A surface made largely of loops poses a chemical problem: a binder must cover greasy side chains, satisfy backbone polar groups and accommodate charges, all on segments that may move. This site, on a putative restriction endonuclease domain-containing protein from bacteria, combines a proline-rich stretch, short strands bearing aromatic rings, and scattered acids and bases. The binder is a 119-residue nanobody. All the structures and binding effects described here are computed, and none is measured.

Target sequence: MGSPDPKPTPGPFRADQLQDGDRYELSNGHPIYCPPADPEDASRTLTGAAVIASDPEVAWAGIDAGFALTPRTLRAPDVAVAAPTDARGWREGAPSLAVEYAGVGRDEADLRVKIGELLAGGTSYAWVARLTGPRRVEVHRPGQPVQVYGSGDDLSTPGILRNPIPVDALFDRAAADRTVMRNLLQRAGYDGLDAVRAEGRSEARREGLRKGIAESILALLADRQLEVPAAARERIAACRDLAQLKTWLLAAARITDPARLFD

Starting nanobody: QVKLQESGGGLVQPGGSLRLSCASSVPILSFTAVGWYRQAPGKQRELVAGIDFLGLTNYADSVKGRFTISRDDAKNTVFLQMNSLTTEDTAVYYCNARRTTPGGEYDYWGQGTQVTVSS

Predicted structure:
Amino acid sequence: MGSPDPKPTPGPFRADQLQDGDRYELSNGHPIYCPPADPEDASRTLTGAAVIASDPEVAWAGIDAGFALTPRTLRAPDVAVAAPTDARGWREGAPSLAVEYAGVGRDEADLRVKIGELLAGGTSYAWVARLTGPRRVEVHRPGQPVQVYGSGDDLSTPGILRNPIPVDALFDRAAADRTVMRNLLQRAGYDGLDAVRAEGRSEARREGLRKGIAESILALLADRQLEVPAAARERIAACRDLAQLKTWLLAAARITDPARLFD
Amino acid sequence: QVKLQESGGGLVQPGGSLRLSCASSVPILSFTAVGWYRQAPGKQRELVAGIDFLGLTNYADSVKGRFTISRDDAKNTVFLQMNSLTTEDTAVYYCNARRTTPGGEYDYWGQGTQVTVSS
């Protein structure tokens, strides 16, 4: 481990010595090189990020955002959830949820240390999504043994995410898309797609009734051989008040002067 | 499998110049620091120049002003430009790379390249 020769440069290093674009994390003053992600790992990270970011209770999520857990420890989880910020630069403190995608060639010793640093810094949930071997997510919490979840299981983070995330949604685009759709509908005030459909049916029914009554007024006046001026036709066609249209329909059955229709 | 390969050594007259290269099988940026060491016959190996991942350099007093360490991250190569050479610079020059992790510090060494300065 050490060398009898003098060291070529001093350390340990601090997070404030790094800049945007530096491909380094720091662990207790020791730089860890972080090359660009493998394309498959990057694609999976985007899938999971979309699911997490869409959650109705998530105000801020980031990909590869730097968190200064201490002055000498700077870590960038693949996906992070934290309090909203307008500030530039490294985030002080820890994310509430951190997600790591671990694929072929992942340095497992560094990953273990990174998870420990995040938890010690205040992270409530650290997830490791495994891209090799059986599909699974390892869930790390402070003071608890690792729990492992697989296909068919849900991941829950009370107080962070509103909704449980199906494990498959962190890996599988189709499952992720369904999860994102539910989350976005909830942000718009709908429990799900059925609620949207019910609102659409109600609106279509009201418009059908409006048109039917308006057409009936005109048909009744025509059958009674009462001339309807173009202005009156337009007024009837533009009316969106069903109670008003019903009143005019009843009047159309009784009046003898078309000018009295709107009275 | 970290591998370092030095090149650029040879025979040169006093006052001449040489440029050493250290090619790495992995990105230079993955190392905390890269340095050049030298060992003359019968002497202990000594640090000549170092460059860290932030680009900060240091030099042995005996080479300051004459030698310049630099790196080209796109080529995964570290260079040592040696000017105003003297016979005291005759040695085998070694590239060293240091990787610092939470698990420890690791040194990687090249095979060395001979630099001979003689009139």
């Amino acid at each position: 481990m050490g060398s009898p020769d003098p060291k070529p440069t001093p350390g340990p290093f601090r997070a404030d010595q790094l800049q945007d674009g530096d491909r380094y994390e720091l662990s207790n003053g020791h730089p860890i090189y972080c090359p660009p992600a493998d394309p498959e790992d990057a694609s999976r990270t985007l899938t999971g990020a979309a699911v997490i970011a869409s959650d109705p209770e998530v105000a801020w999520a980031g990909i590869d955002a730097g968190f200064a857990l201490t002055p000498r420890t700077l870590r960038a989880p693949d996906v992070a959830v934290a309090a909203p910020t307008d500030a530039r630069g490294w985030r002080e403190g820890a994310p509430s949820l951190a997600v790591e995608y671990a694929g072929v060639g992942r340095d497992e010793a560094d990953l273990r240390v990174k998870i420990g640093e995040l938890l010690a810094g205040g992270t409530s949930y650290a997830w490791v999504a495994r891209l090799t071997g059986p599909r699974r997510v390892e869930v790390h919490r402070p003071g608890q043994p690792v729990q492992v979840y697989g296909s068919g299981d849900d991941l829950s983070t009370p107080g962070i995410l509103r909704n449980p995330i199906p494990v498959d949604a962190l890996f599988d685009r189709a499952a992720a898309d369904r999860t994102v759709m539910r989350n976005l509908l909830q942000r718009a005030g709908y429990d799900g797609l059925d609620a949207v459909r019910a609102e659409g049916r109600s609106e279509a029914r009201r418009e059908g009734l409006r048109k039917g009554i308006a057409e009936s007024i005109l048909a009744l006046l025509a059958d009674r051989q009462l001339e309807v001026p173009a202005a009156a036709r337009e007024r009837i066609a533009a009316c969106r008040d069903l109670a008003q249209l019903k009143t005019w329909l009843l009047a159309a059955a009784r009046i003898t002067d078309p000018a009295r229709l709107f009275d | 499998q970290v591998k370092l390969q030095e090149s650029g050594g040879g025979l040169v007259q006093p006052g001449g110049s040489l440029r050493l290269s250290c090619a790495s099988s992995v990105p230079i940026l993955s190392f905390t620091a890269v340095g050049w060491y030298r060992q003359a016959p019968g002497k202990q190996r000594e640090l000549v120049a170092g460059i860290d991942f932030l680009g900060l350099t240091n030099y042995a007093d005996s080479v300051k002003g004459r030698f310049t360490i630099s790196r080209d991250d796109a080529k995964n190569t570290v260079f040592l430009q040696m000017n105003s050479l003297t016979t005291e610079d005759t040695a085998v020059y070694y590239c060293n790379a240091r990787r610092t992790t939470p698990g420890g510090e690791y040194d990687y060494w090249g095979q060395g390249t001979q630099v001979t300065v003689s009139s």

Numbering runs sequentially along each chain, without an antibody scheme. Each mutant carries one or two swaps in the binder and is compared with the template, the best design so far.

## Mutant 1: S30R and D52V

Does the S30R, D52V mutant hold on to the target more tightly?

Prediction: Seemingly not; its grip loosens. In the template, binder S30 in CDR1 rests against target Y33, and binder D52 in CDR2 against target T9. The swaps add a long cation and remove an acid. The mutant has no reliable modelled pose, so neither swap can be singled out.

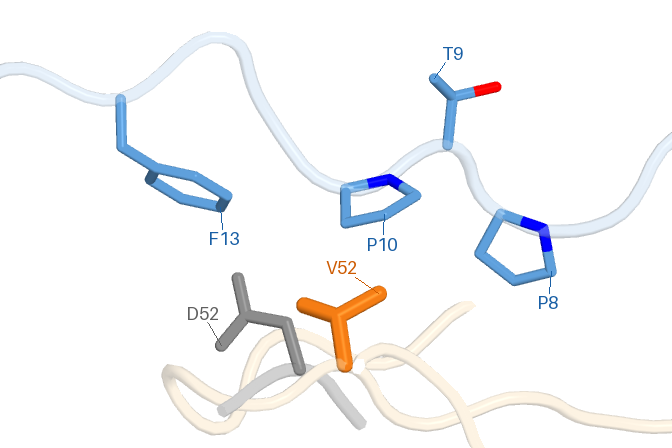
D52V near target P8, T9, P10 and F13, with the old side chain gray, the new one orange and target residues blue. The close-ups each come from a single predicted structure, whose polar contacts are dashed; the discussion ignores those that don't recur across predictions.

## Mutant 2: T32I and D52I

True or false: the T32I, D52I mutant would outperform the template in binding.

Prediction: False, it would underperform. Binder T32 in CDR1 lies against target F13 and P31, where a greasier residue looks reasonable, yet the complex becomes uncertain. Both mutants so far replace binder D52 with a branched hydrocarbon, which makes that change a suspect without isolating it.

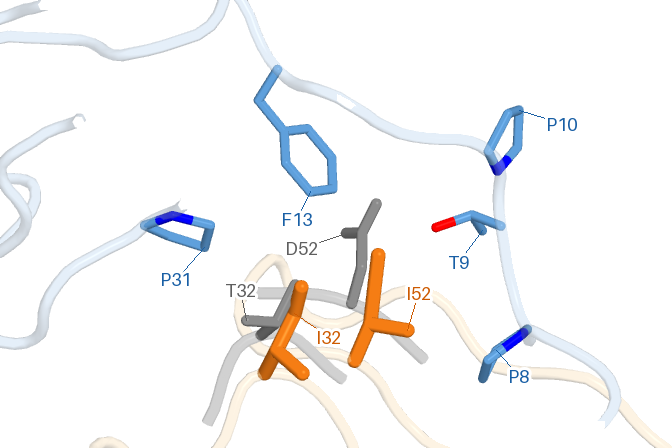
T32I and D52I beside target T9, P10, F13 and P31.

## Mutant 3: T32L and T101G

Is the interaction likely to be reinforced by T32L and T101G?

Prediction: No, likely undermined, and again no dependable pose emerges. Leucine may be too large for the space binder T32 occupies by target F13 and P31. Binder T101 has no lasting target contact, but glycine there could loosen CDR3.

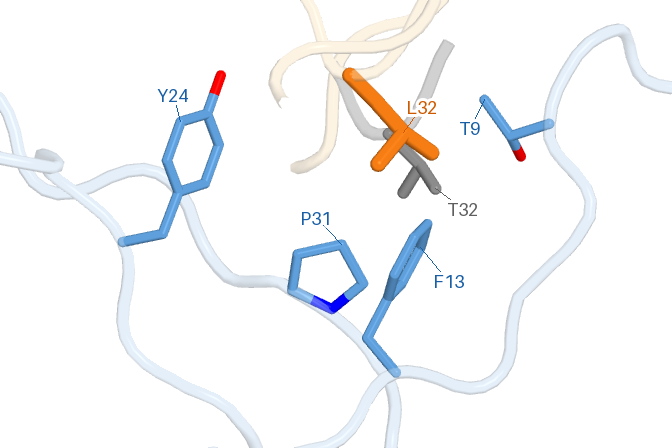
T32L among target T9, F13, Y24 and P31.

## Mutant 4: L29R and T32V

Would you expect L29R and T32V to help this binder engage the target?

Prediction: Yes, they should help, and this mutant becomes the template. Binder R29 keeps leucine's backbone hydrogen bond to target Y24 and its contact with target Y33. Binder V32 still meets target F13 and P31, trading threonine's hydroxyl for a methyl of similar size, which plausibly suits these nonpolar rings.

Elsewhere, the backbone of binder F31 gains a hydrogen bond to target Y24. Binder T100 leaves target H30 and bonds to the backbone of target P31, while binder P102 reaches target D110. The credit belongs to the pair of swaps.

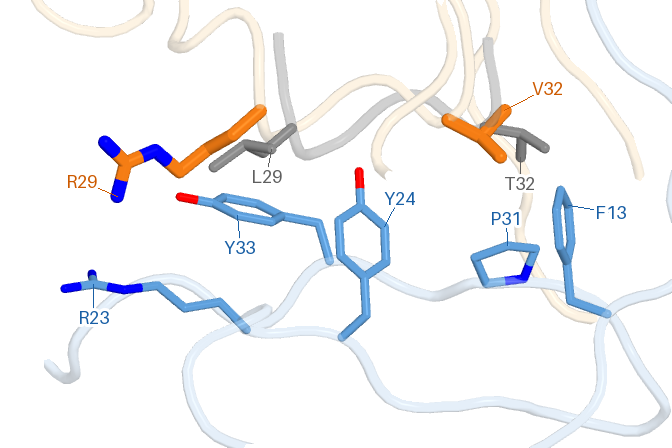
T32V and L29R with target F13, R23, Y24, P31 and Y33.

## Mutant 5: F31Y

Is F31Y a gain or a loss for binding?

Prediction: Seemingly a large gain, so F31Y joins the template. Both residues at this CDR1 position hydrogen-bond to target Y24 through their backbone, and the added hydroxyl has no evident target partner.

The differences lie elsewhere. Binder V32 now touches target Y24, binder D52 touches target F13, and binder T100 settles on target I32, giving up its bond to target P31. Binder P102 leaves target D110 and V113. Tyrosine may act indirectly, by changing how the loops sit.

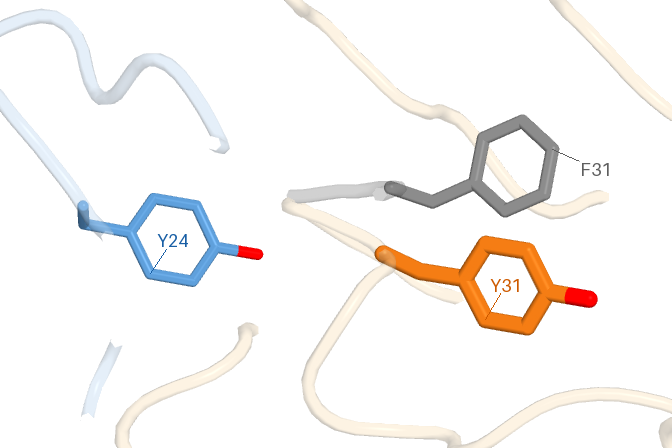
F31Y next to target Y24.

## Mutant 6: V32T and T100S

Does the V32T, T100S mutant grip the target more tightly?

Prediction: Seemingly not; its grip loosens greatly. Binder V32 touches target P10, Y24 and P31, whereas threonine keeps only P31. Binder T100 in CDR3 lies on target I32 and pairs backbones with target Y33; serine instead hydrogen-bonds to target H30. Binder Y31 also loses its bond to target Y24. Each swap removes a methyl, so thinner nonpolar packing is a plausible cause.

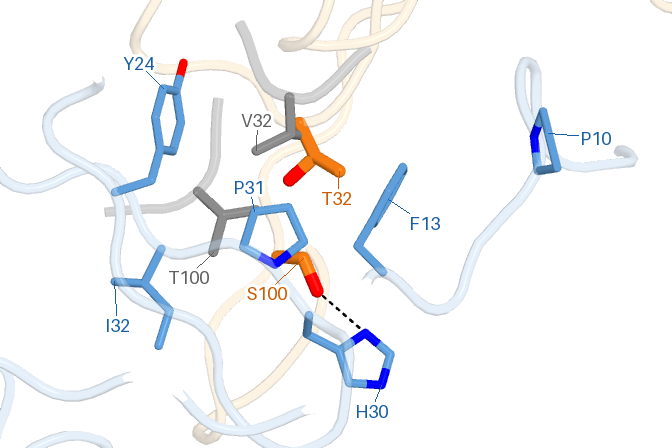
V32T and T100S with target P10, Y24, H30, P31 and I32.

## Mutant 7: Y31L and F53W

True or false: the Y31L, F53W mutant would bind better than the template.

Prediction: False, it would fall far short. Binder L31 only grazes target Y24, losing tyrosine's backbone bond, and binder V32 also slips off Y24. In CDR2, binder F53 nestles among target F13, L18, Y24 and P31, but tryptophan misses F13. The larger ring may fit this hydrophobic cluster poorly, though either swap could be responsible.

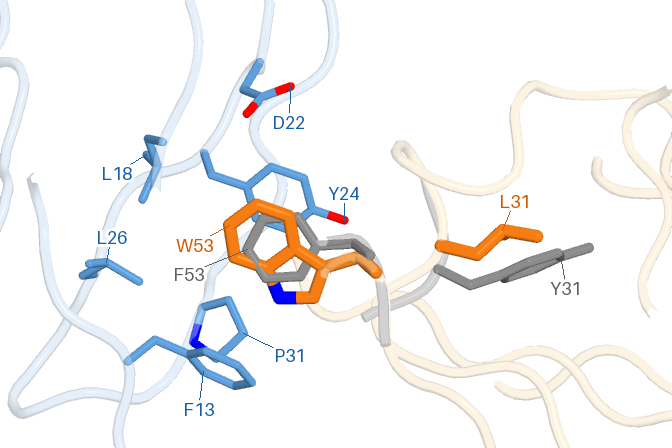
F53W and Y31L with target F13, L18, Y24 and P31.

## Mutant 8: F53H

Is F53H likely to strengthen the interaction?

Prediction: No, it is likely to weaken it severely. Binder F53 contacts target F13, L18, Y24 and P31, and with histidine there the binder cannot be placed with confidence. This lone swap shows that the position matters. A smaller, polar ring probably fills the cluster less well and costs more to strip of water.

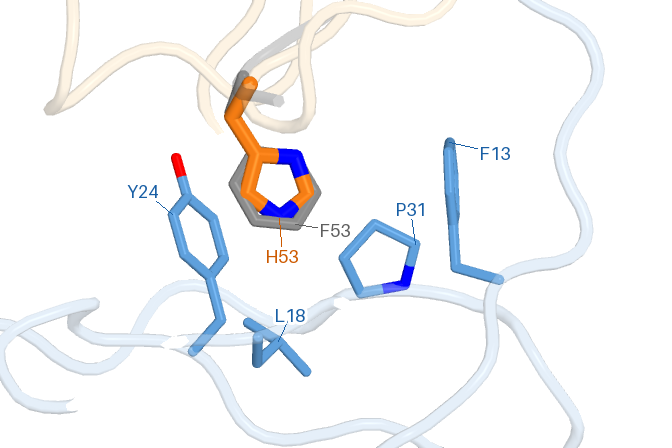
F53H amid target F13, L18, Y24 and P31.

## Mutant 9: S30A and R99K

Should S30A and R99K help the binder engage?

Prediction: No, they should hinder it greatly. Binder A30 touches target Y33 just as serine does. Binder R99 in CDR3 also lies against that ring, but lysine finds no lasting contact. Binder T100 loses target I32 and its backbone bond with Y33, and binder V32 loses target Y24. Arginine's flat guanidinium may suit the ring better than lysine's amine, although the missing serine hydroxyl could also matter.

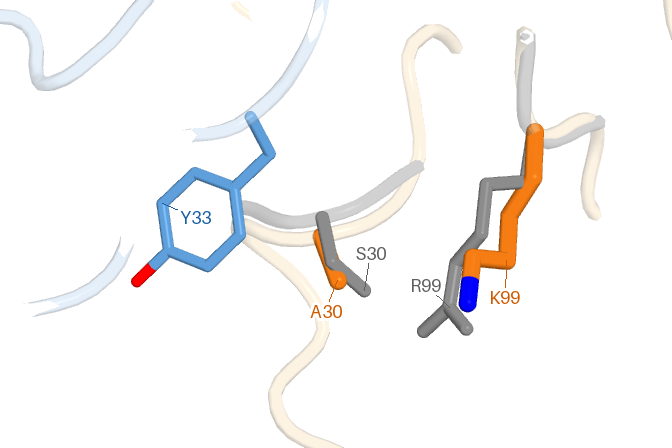
S30A and R99K near target Y33, with the old binder laid onto the new pose.

## Mutant 10: T101L and P102Q

Do T101L and P102Q add up to a gain or a loss?

Prediction: Seemingly a heavy loss. Binder L101 makes fuller contact with target Y33 than threonine does. However, binder P102 lies against target I32, C34 and R106 and shares a backbone hydrogen bond with target D107, whereas glutamine merely brushes this area. Losing proline's compact, rigid ring probably outweighs whatever leucine adds.

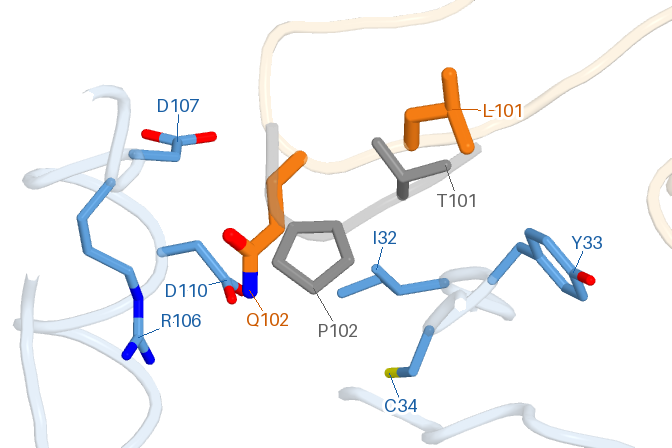
P102Q and T101L with target I32, Y33, C34, R106 and D107.

## Mutant 11: N58W

Does the N58W mutant hold the target more firmly?

Prediction: Seemingly not; its hold weakens. Binder N58 in CDR2 has no persistent contact in this template, and tryptophan reaches target P8. Aromatic rings often pair well with proline, but here binder V32 loses target Y24 and binder D52 loses target F13. The new contact may come at the expense of the central fit.

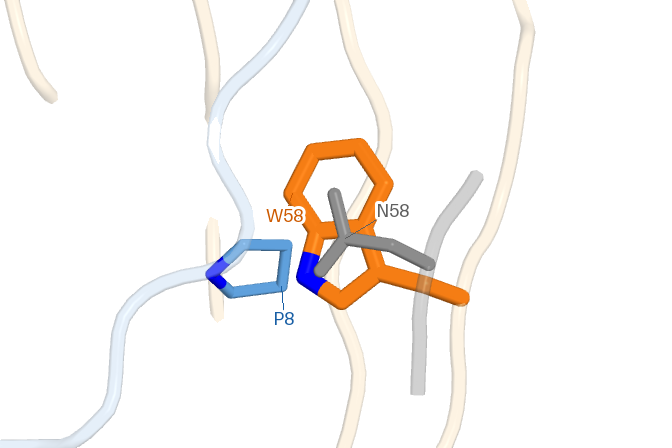
N58W beside target P8.

## Mutant 12: R98W

True or false: R98W would improve on the template's binding.

Prediction: False, it would bind less well. Binder R98 in CDR3 lies along target K7 and hydrogen-bonds to the backbone of target P8. Tryptophan keeps the K7 contact but loses that bond. Binder E105 gains a salt bridge with target K7, while binder V32 loses target Y24. Removing a positive charge beside lysine is apparently not enough on its own.

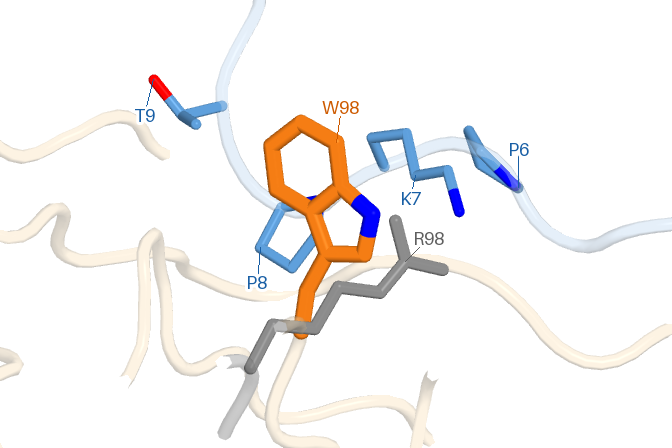
R98W near target P6, K7, P8 and T9.

## Mutant 13: R98W and P102M

Are R98W and P102M together likely to reinforce the interaction?

Prediction: No, they are likely to undermine it badly. Binder W98 touches target K7, T9 and H30, without arginine's bond to target P8. Binder M102 retains target C34, R106 and the backbone bond with target D107, but loses target I32. Binder V32 again leaves target Y24. Since R98W alone costs less, replacing the proline appears to add harm of its own.

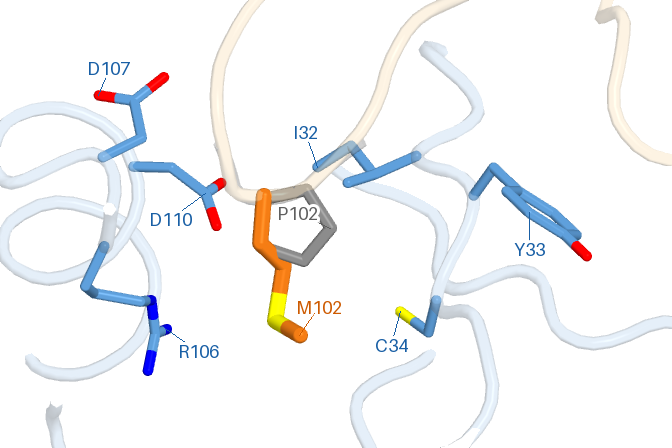
P102M with target I32, C34, R106 and D107.

## Mutant 14: T100L and T101K

Would you expect T100L and T101K to aid engagement?

Prediction: No, they should hinder it severely. In the template, binder T100 rests on target I32 and pairs backbones with target Y33, while binder T101 only skims both. The mutant yields no trustworthy pose. Threonine's branched shape favors an extended backbone, which these swaps may disturb, but their effects cannot be separated.

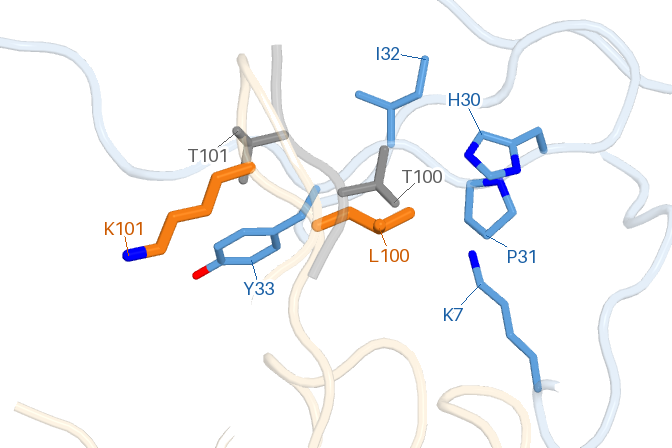
T100L and T101K near target H30, P31, I32 and Y33.

## Mutant 15: R98P and G103Y

Is the R98P, G103Y mutant a gain or a loss?

Prediction: Seemingly a gain, and both swaps enter the template. Binder P98 gives up arginine's contacts with target K7 and P8 and makes no stable ones itself. Binder G103 hardly reaches target G105 and D107, whereas tyrosine lies against target G105 and R106. The backbone of binder P102 gains a hydrogen bond to target R106, though binder V32 loses target Y24. Proline may shape CDR3 while tyrosine extends its contact surface.

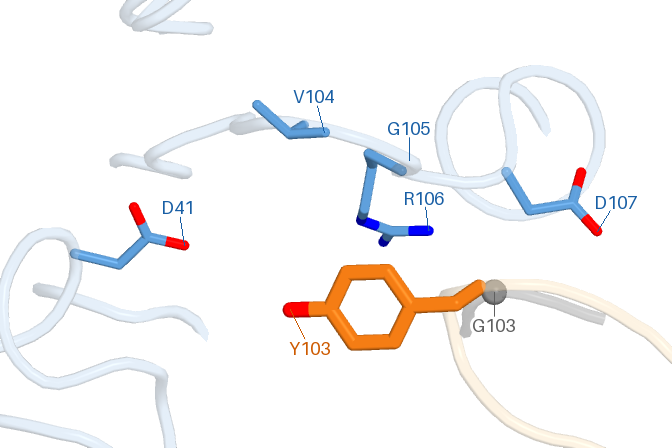
G103Y with target V104, G105, R106 and D107.

## Mutant 16: P98R

Does the P98R mutant cling to the target more tightly?

Prediction: Seemingly not; its grip is much looser. Where binder P98 makes no regular contact, arginine presses against the like-charged target K7, and the pose shifts. Binder T100 trades its backbone bond with target Y33 for one to target P31. Binder P102 loses target C34, and binder D52 moves from target F13 to T9.

Binder Y103 is still present, so this reversal isolates the value of P98 in this template. Because tryptophan also removes the charge yet fares poorly, proline's restraint on the backbone probably matters beyond relieving repulsion.

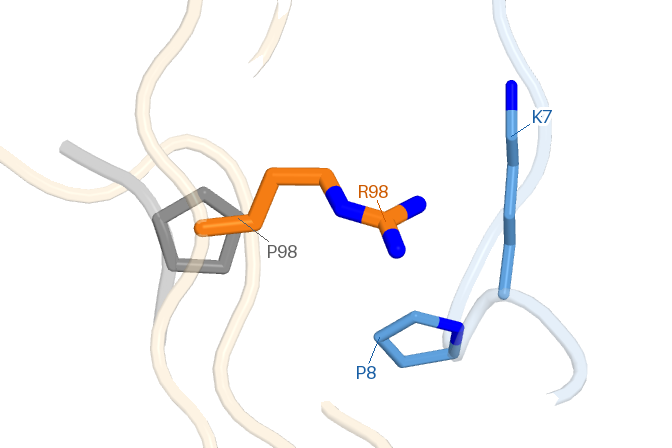
P98R beside target K7 and P8.

## Mutant 17: P98R and T100S

True or false: the P98R, T100S mutant would outbind the template.

Prediction: False, it would trail far behind. Binder R98 again crowds target K7, and the pose shifts. Binder S100 touches target P31 and bonds to its backbone, in place of threonine's hold on target I32 and Y33. Binder P102 loses target C34 and its bond to target R106. P98R alone already causes a large drop, so serine's share is unclear; it offers no rescue.

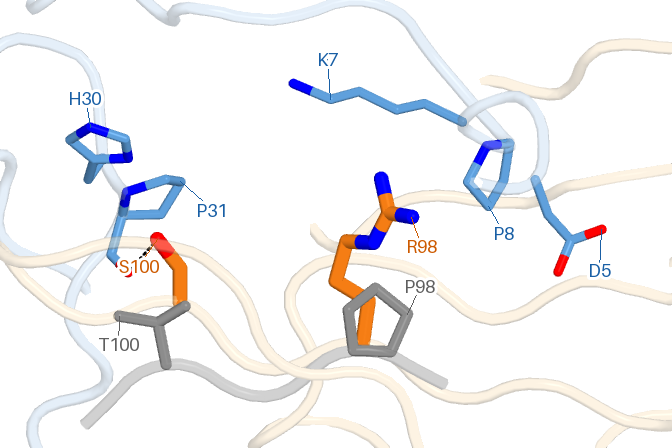
T100S and P98R with target K7, P8, H30 and P31, the old binder laid onto the new pose.

## What this target wants

The best design is mutant 15, carrying L29R, F31Y, T32V, R98P and G103Y. It is predicted to bind far better than the starting nanobody, with a confidently modelled interface.

Final sequence: QVKLQESGGGLVQPGGSLRLSCASSVPIRSYVAVGWYRQAPGKQRELVAGIDFLGLTNYADSVKGRFTISRDDAKNTVFLQMNSLTTEDTAVYYCNAPRTTPYGEYDYWGQGTQVTVSS

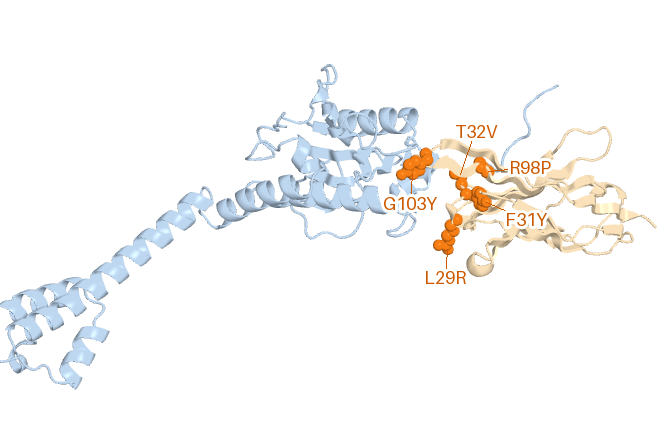
The final complex, with the target pale blue, the binder pale orange and side chains that differ from the start as orange spheres.

The predictions favor a snug nonpolar center. Binder F53 fills the cluster of target F13, L18, Y24 and P31, with binder D52 and L54 also touching F13 and the compact binder V32 on target P10 and P31. Binder residues 29 to 31 hydrogen-bond to target Y24 through their backbone, and tyrosine is preferred to phenylalanine at 31.

In CDR3, they favor proline at binder positions 98 and 102, and keeping R99 and T100, the latter pairing backbones with target Y33. Binder Y103 covers target G105 and R106, although its separate benefit is untested. At the edge, binder R45 and D107 form salt bridges with target D5 and K7, respectively.

The predictions argue against histidine at binder position 53, tryptophan at 58 or 98, and arginine at 98 alongside Y103. Less certainly, because the swaps come in pairs, they discourage residues larger than valine at 32, branched hydrocarbons at 52, tryptophan at 53 and replacements at 100 or 102. Above all, they favor preserving the central packing and backbone hydrogen bonds over adding bulk to reach a new contact.